Q: A tyrosine sits among arginines and methionines on one helix of our target, a DUF433 domain-containing protein from an Acidobacteriota bacterium. The binder facing it is an antibody Fv.

Target sequence: MAVAATSYEHIAIDENGVPQIVGANTKVVEVVVHMRASGISAEQLAVELPHLTPAQIHSAMAYYWDHKDELDADVARRREYAERMRREMGQPPIVGKLRQQGLI

Starting Fv: VH: EVQLVESGGGLVQPGRSLKLSCLASGSIFEELIMKWIRQAPGKGLEWVASIYGSGGSTYYADTVKGRFTISRDNARNTLYLQMTSLRSEDTALYYCAAGPFVDPYRGLDFWGPGTVVTVSS VL: EIVLTQSPTTMAASPGEKVTLNCLASSSVSLMTWYQQKSGASPKLWIYGTSNLASGVPNRFSGSGSGTSYSLAISSMEAEDVATYYCLHHPFFGPVTFGAGTKLELK

Structure prediction before any mutation:
């Protein structure tokens, strides 16, 4: 849900301060992750994510490059969270027991 | 701890409909790309459908396209599979599976135990 | 469309033997993922990015390959390694493709 407009067509900031593509329920960082991981063009990504237009994707990428440090830090925080999810899923029962006992 | 739990399976006649649910807990649901994977008795794994955290992008296997609809309710941490025009070939154990969207090439880290769908006369 | 052909379909190995499972792609792919599924259980992510072990996977497992030919190896078979192993091509977009699986049994 958009809260504040930006100078970028199609890009607004939501109530949590997260850049979003207006009307698409898609975070700018979602586009960034796809584009950077795969190296495909905005046109190819629009075929794969048909709820997005090339204009929306290009605007998201323009926003990203102008706010690169901030958005790279956001992606890094999300990756750290992903790694925590993986550790907690695979943790053995002994780890949970040690936490209950305050040993770790 | 991330947990996925499927429900809604059962015995249905061909041509009927069934809606599967998958409740996710222990995570921020919007961080997950989610998929339905099925396994017919004695057979291998078959991808059915995928949905991104945004809910806007969906993909379907050719064998289910036009008959199945994947959706998600991020507020309720729930993934759905609406199945219509069911055929005997849709008989399988249906898994809910997920991976973080930030690691798109890593694969599906989280799996539920599955829910059984049997399509029989 | 990528087709993954796993070989052998079934393999038996004694404790301590080296095991190699193969996955052949119909055209060149950049990465391969492997899942382990024990009888009666959900699949588990086992090897990703061709050679990286998922969390909790014993070091006796390894993954390798490039182009069309990929493999999963076990340096010394253990009873707990009895399972079916699936290779998977997981493109960022579009269809996910599983191989038919190799069933690994204890001899």
């Amino acid at each position: 849900m958009a809260v504040a407009a930006t100078s970028y067509e199609h890009i607004a900031i939501d109530e949590n301060g997260v850049p979003q593509i207006v009307g698409a329920n898609t975070k700018v960082v979602e586009v960034v992750v796809h584009m950077r991981a795969s190296g495909i063009s905005a046109e190819q990504l629009a075929v794969e994510l048909p709820h997005l237009t090339p204009a929306q994707i290009h605007s998201a990428m323009a926003y990203y490059w102008d706010h690169k440090d901030e958005l790279d830090a956001d992606v890094a925080r999300r990756r750290e969270y992903a790694e925590r999810m993986r550790r907690e899923m695979g943790q053995p029962p002994i780890v949970g027991k040690l936490r209950q006992q305050g040993l770790i | 701890e991330v947990q996925l739990v499927e429900s809604g399976g059962g015995l249905v006649q061909p041509g009927r409909s069934l809606k599967l649910s998958c409740l996710a807990s222990g995570s921020i649901f919007e961080e997950l790309i989610m998929k339905w994977i099925r396994q017919a008795p004695g057979k291998g794994l078959e991808w059915v459908a995928s949905i991104y955290g945004s809910g806007g992008s969906t993909y379907y296997a050719d064998t289910v396209k036009g008959r199945f609809t994947i959706s998600r309710d991020n507020a309720r941490n729930t993934l759905y599979l609406q199945m219509t025009s069911l055929r005997s070939e849709d008989t399988a154990l249906y898994y809910c599976a997920a991976g973080p969207f930030v690691d798109p090439y890593r694969g599906l880290d989280f799996w539920g135990p599955g829910t059984v769908v049997t399509v029989s006369s | 469309e990528i087709v993954l052909t796993q070989s052998p379909t079934t393999m038996a190995a004694s404790p301590g033997e080296k095991v190699t499972l193969n996955c052949l792609a119909s055209s060149s792919v950049s990465l391969m993922t492997w899942y382990q599924q024990k009888s009666g259980a959900s699949p588990k992510l086992w090897i990703y990015g061709t050679s990286n072990l998922a969390s909790g996977v014993p070091n006796r497992f390894s993954g390798s390959g490039s182009g069309t030919s990929y493999s999963l190896a076990i340096s010394s078979m253990e009873a707990e390694d009895v399972a079916t192993y699936y290779c998977l091509h997981h493109p960022f977009f579009g269809p996910v493709t599983f191989g038919a699986g190799t069933k690994l049994e204890l001899k």

What kind of evidence do we have about this pair?

A: Every structure and outcome here is computed, and none comes from a binding experiment. Numbering runs sequentially along each chain, without an antibody scheme. That tyrosine is target Y81, and the antibody also reaches a second stretch of helix around target H34, plus nearby loops. Each mutant is compared with the working design, the best one so far.

Q: What does heavy-chain V102Q, in CDR-H3, do?

A: Predicted affinity decreases sharply. The valine lies against target R78 and R79, and its backbone hydrogen-bonds to R79. With glutamine, the model finds no reliable placement for the antibody, so there are no new contacts to interpret. Arginines have long hydrocarbon stems, which may suit a compact nonpolar neighbor better than a flexible amide. The starting Fv remains the working design.

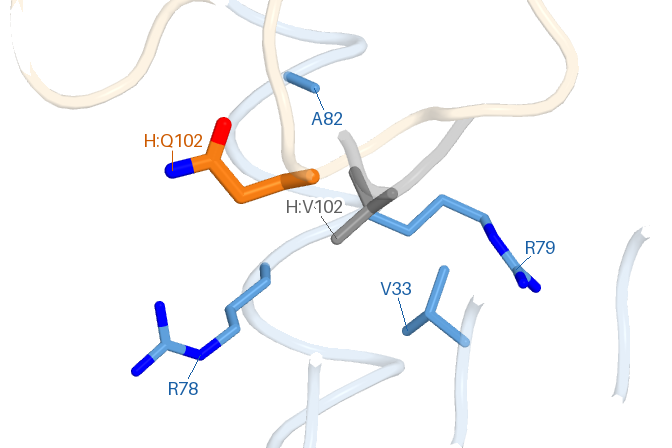
Heavy-chain V102Q near target V33, R78, R79 and A82, with the old side chain in gray, the new one in orange and target residues in blue. The close-ups each come from a single predicted structure, whose polar contacts are dashed; only those that persist from model to model count as bonds in the text.

Q: And heavy-chain Y105N, further along that loop?

A: This mutant outperforms in silico and becomes the working design. The tyrosine rests on target A37, whereas asparagine only grazes it. Heavy-chain P104 now meets A37, and heavy-chain R106 loses a salt bridge to target E83. Removing the bulky ring may let the loop settle more comfortably, though the contacts alone do not account for the gain.

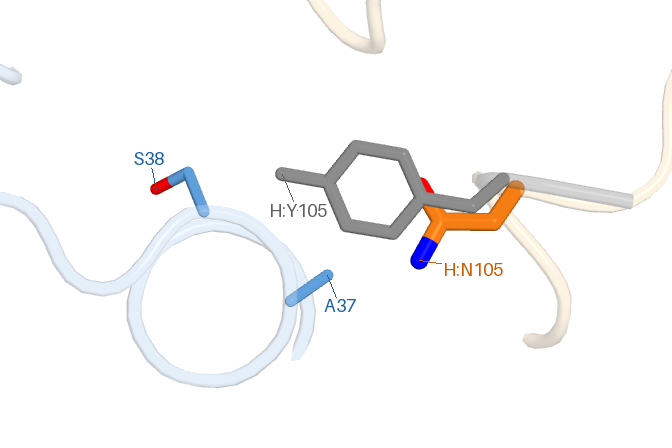
Heavy-chain Y105N beside target A37 and S38.

Q: Suppose heavy-chain E31G in CDR-H1 is combined with P104A in CDR-H3?

A: By the model, that mutant is much less likely to bind, and it is dropped. E31 forms a salt bridge with target R78 and leans on Y81, while P104 covers target V33 and A37. Neither replacement keeps a consistent contact. Hydrogen bonds from heavy-chain I28 to target Y81 and heavy-chain S57 to target H51 also disappear. Both mutations remove side-chain surface and probably loosen their loops, so the blame cannot be divided.

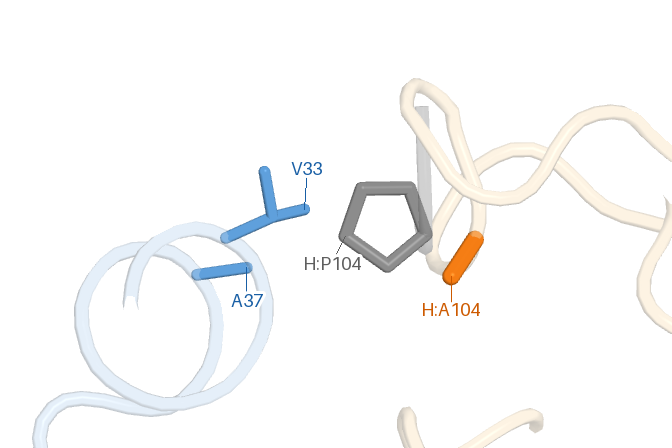
Heavy-chain P104A with target V33 and A37.

Q: How about heavy-chain G26V with E31R, both in CDR-H1?

A: The pair is expected to hurt badly and is not kept. Beforehand, G26 just brushes target Y81 and E31 pairs with target R78; afterward, no trustworthy binding arrangement emerges. An arginine facing R78 would turn attraction into repulsion, but valine could also strain a backbone that glycine accommodates. Either might be responsible.

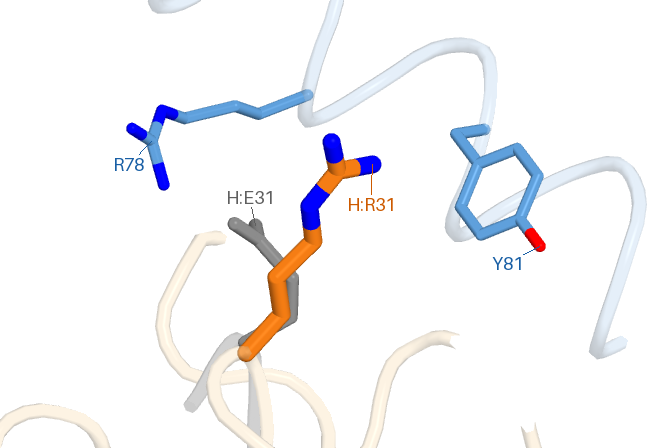
Heavy-chain E31R next to target R78 and Y81.

Q: What happens with heavy-chain V102T?

A: It underperforms in silico, so valine stays. Threonine has nearly the same shape and keeps both the contact with target R78 and R79 and the backbone hydrogen bond. Elsewhere, heavy-chain E31 leaves target Y81, heavy-chain P100 leaves target M85, and heavy-chain S57 loses its bond to target H51. Taken with the glutamine result, this suggests that the spot dislikes polar side chains even when they fit.

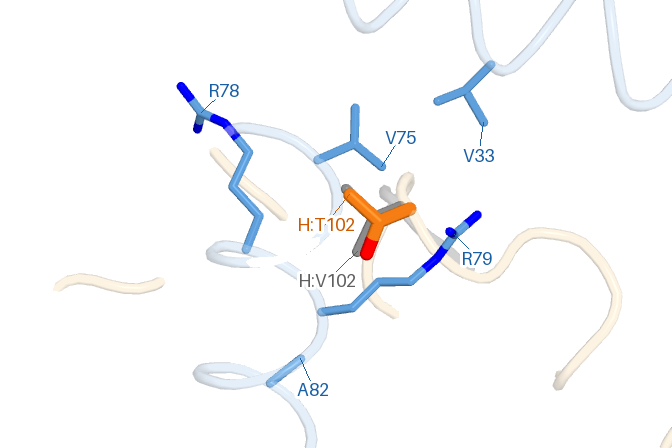
Heavy-chain V102T among target V33, V75, R78, R79 and A82.

Q: What about heavy-chain P100F, near the start of CDR-H3?

A: Predicted affinity increases, and the mutation joins the working design. Proline touches target A82 and M85; phenylalanine keeps those and extends to Y81. Heavy-chain S27 also gains a hydrogen bond to Y81, although the bond from heavy-chain S57 to target H51 goes. An aromatic ring, a small alanine and a methionine make a nonpolar patch, which the larger side chain probably covers more fully.

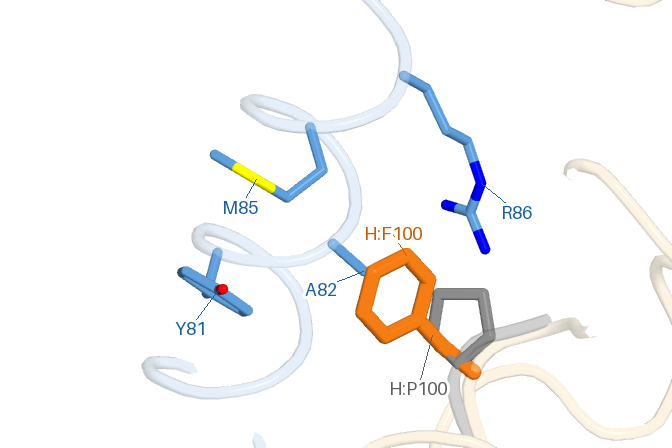
Heavy-chain P100F facing target Y81, A82, M85 and R86.

Q: Does heavy-chain E30D, in CDR-H1, make a difference?

A: Predicted affinity is essentially unchanged, and the mutation is set aside. In the working design, glutamate hardly reaches target K27, while the shorter aspartate forms a salt bridge with it. Meanwhile, heavy-chain G56 loses a backbone hydrogen bond to target H51. The two effects may cancel, or the new charge pair may add little over contact with water.

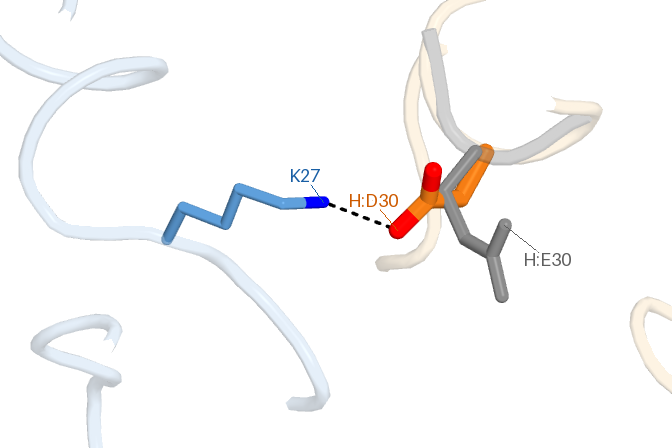
Heavy-chain E30D and target K27.

Q: And heavy-chain I28L, in the same loop?

A: It performs about equally in silico, so isoleucine is retained. Both isomers lie against target Y81 and hydrogen-bond to it through the backbone, which needs no particular side-chain branching. Heavy-chain F110 picks up target R86, and light-chain F93 lets go of target L45, with no evident net effect.

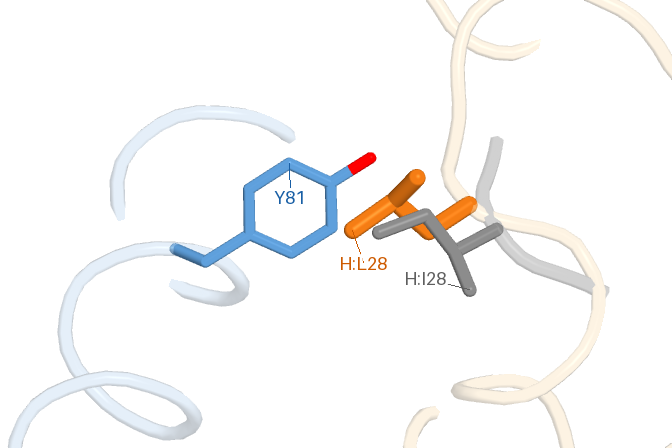
Heavy-chain I28L alongside target Y81.

Q: What follows from heavy-chain F100R?

A: The modelled interface deteriorates severely, and phenylalanine stays. Of the patch formed by target Y81, A82 and M85, arginine keeps only A82, and it brings a positive charge close to target R86. Heavy-chain S27, I28 and E31 all lose interactions with Y81. Gains elsewhere, including heavy-chain F101 against target V33, do not compensate. Lost nonpolar coverage plus charge repulsion is a plausible explanation.

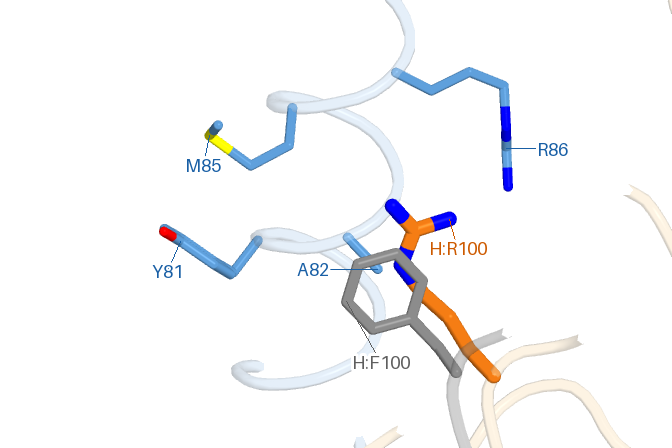
Heavy-chain F100R with target Y81, A82, M85 and R86.

Q: How does heavy-chain I28F fare together with D109Q in CDR-H3?

A: The model rates this mutant less likely to bind, so neither mutation is adopted. F28 preserves the isoleucine's interactions with target Y81, but heavy-chain S27 and E31 lose theirs. Q109 still touches target R86, yet a neutral amide cannot keep the aspartate's salt bridge. Heavy-chain R106 does regain its bridge to target E83. Crowding around Y81 and the missing charge are both candidate causes.

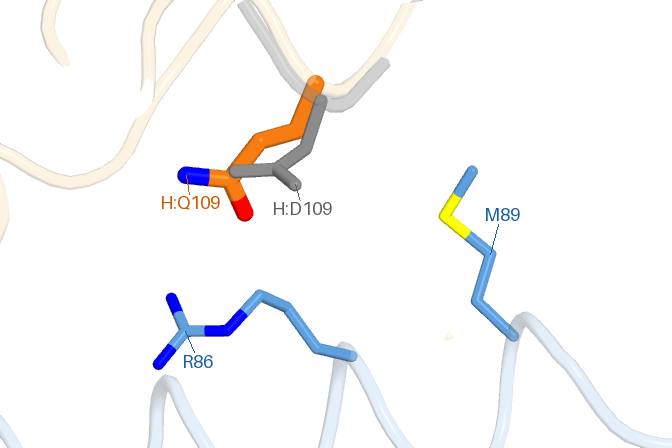
Heavy-chain D109Q near target R86 and M89.

Q: What about heavy-chain F100A?

A: It is expected to hurt, and the working design stands. Where the ring spans target Y81, A82 and M85, alanine merely skims A82 and R86. Heavy-chain E31 also slips off Y81. Since alanine adds no charge, the decline suggests that filling this patch matters in itself, which agrees with phenylalanine's advantage over proline.

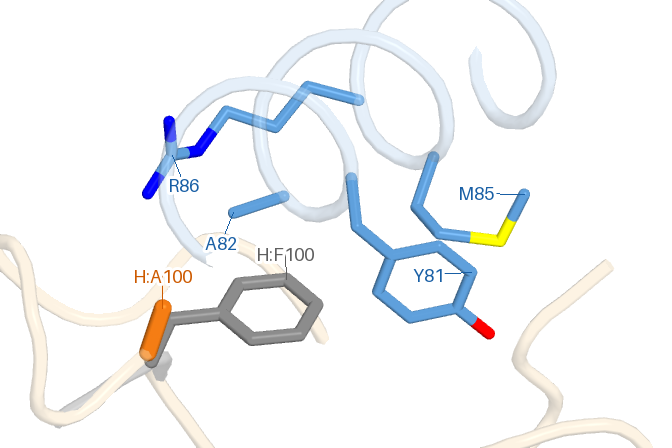
Heavy-chain F100A opposite target Y81, A82, M85 and R86.

Q: What if heavy-chain E30D is paired with I33Q, also in CDR-H1?

A: The modelled interface improves, and both mutations enter the working design. D30 again turns a marginal contact with target K27 into a salt bridge. I33 has no persistent partner on the target, while Q33 lightly touches target H34. In CDR-H2, heavy-chain Y52 gains target L49 and H51, and S57 hydrogen-bonds to H51 as G56 stops doing so. Because E30D alone is neutral, I33Q appears to make the difference, perhaps by repositioning CDR-H2, though it may need D30 to do so.

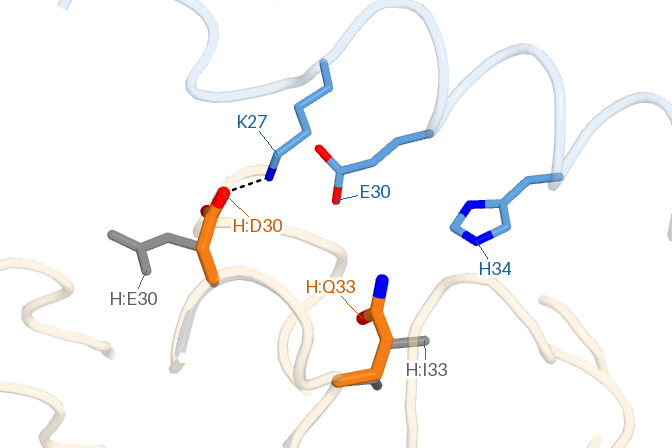
Heavy-chain E30D and I33Q with target K27, E30 and H34.

Q: What is the effect of heavy-chain R106Q, in CDR-H3?

A: Predicted affinity decreases, so arginine is kept. R106 lies against target R86 despite their like charges, and glutamine holds that contact without the repulsion. However, the antibody shifts on the target. Light-chain L45 reaches target R86 and light-chain Y48 hydrogen-bonds to target E83, while heavy-chain V2 loses target M85 and heavy-chain E31 no longer rests against R78 and Y81. The arginine may help hold the overall orientation, which one apparently unfavorable contact would not reveal.

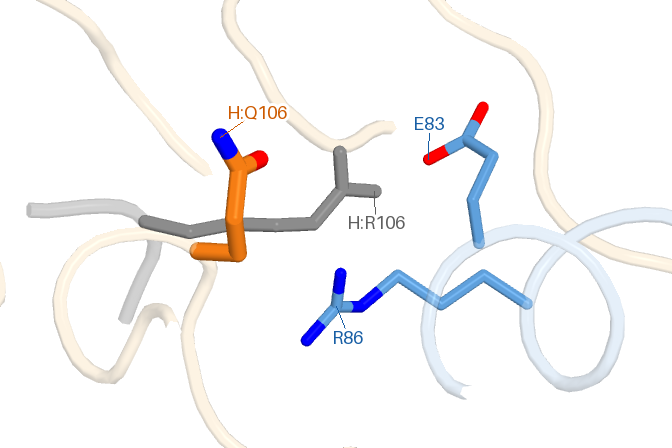
Heavy-chain R106Q beside target E83 and R86.

Q: And heavy-chain I28T with V102I?

A: By the model, binding is about as likely as before, and the pair is not carried forward. T28 keeps the backbone hydrogen bond to target Y81 but gives up the nonpolar contact. I102 retains target R78 and R79 and adds V75, while losing the backbone bond to R79. Heavy-chain D103 also loses its salt bridge to R79. The result fits a preference for nonpolar residues at position 102, although the two mutations could be offsetting each other.

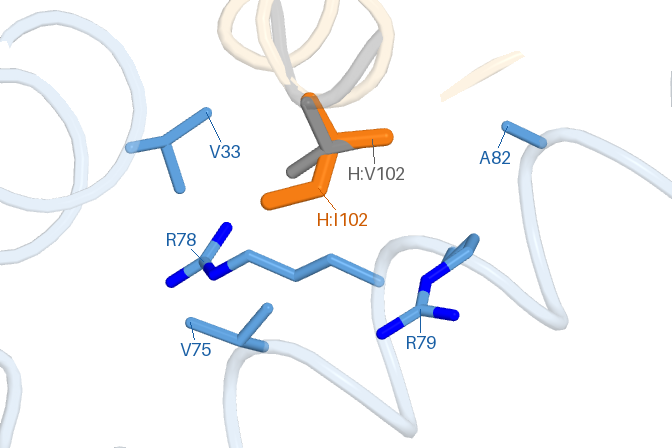
Heavy-chain V102I among target V33, V75, R78, R79 and A82.

Q: What does heavy-chain F110Y, at the end of CDR-H3, do?

A: The modelled interface is neither better nor worse, and phenylalanine remains. It contacts target M85 and M89, whereas tyrosine contacts only M89. Methionines are flexible partners for aromatic rings, which may be why the extra hydroxyl is tolerated, but it finds no hydrogen bond on the target.

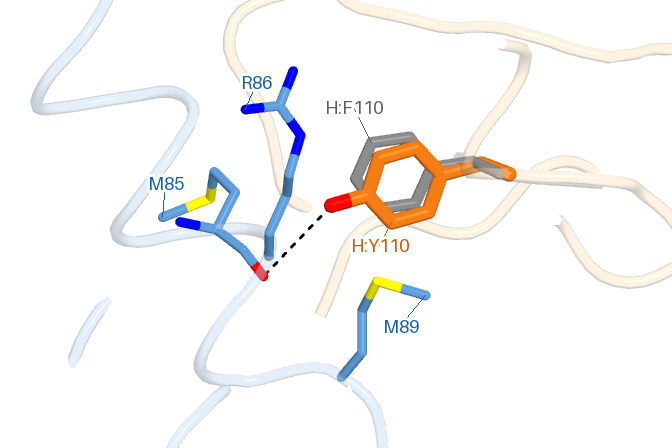
Heavy-chain F110Y near target M85, R86 and M89.

Q: Which design comes out best overall?

A: The one carrying heavy-chain E30D, I33Q, P100F and Y105N, with the light chain unchanged. It far outperforms the starting Fv in silico, and its interface is predicted with confidence.

Final Fv: VH: EVQLVESGGGLVQPGRSLKLSCLASGSIFDELQMKWIRQAPGKGLEWVASIYGSGGSTYYADTVKGRFTISRDNARNTLYLQMTSLRSEDTALYYCAAGFFVDPNRGLDFWGPGTVVTVSS VL: EIVLTQSPTTMAASPGEKVTLNCLASSSVSLMTWYQQKSGASPKLWIYGTSNLASGVPNRFSGSGSGTSYSLAISSMEAEDVATYYCLHHPFFGPVTFGAGTKLELK

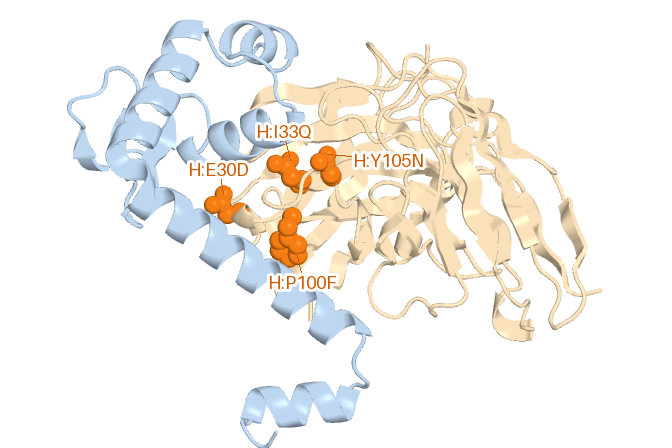
The whole final complex, with the target in pale blue, the binder in pale orange and side chains that differ from the start as orange spheres.

Q: So what does this target want from a binder?

A: The predictions favor nonpolar coverage of the target helix running from R78 to M89. Among the residues tried, heavy-chain position 100 does best with phenylalanine over target Y81, A82 and M85. Position 102 suits valine, or possibly isoleucine, against the stems of target R78 and R79. Heavy-chain 28 accepts either isoleucine or leucine, and 110 either phenylalanine or tyrosine.

Around these, the best model places acids opposite the target's positive charges: heavy-chain D30 at K27, E31 at R78, D103 at R79 and R86, and D109 at R86. Their individual worth is less certain, and the K27 bridge alone brings no predicted gain. On the target's H34 side, heavy-chain Y52, F101 and P104 and light-chain F92 and F93 supply further contact, while heavy-chain N105 and, alongside D30, Q33 are favored over the hydrophobic residues they replace.

The predictions argue against polar side chains at heavy-chain 102, small or positively charged ones at 100, and exchanging R106 for glutamine just to relieve a like-charge contact. Heavy-chain E31, P104 and D109 are also safer left in place, although the evidence for them comes only from paired mutations.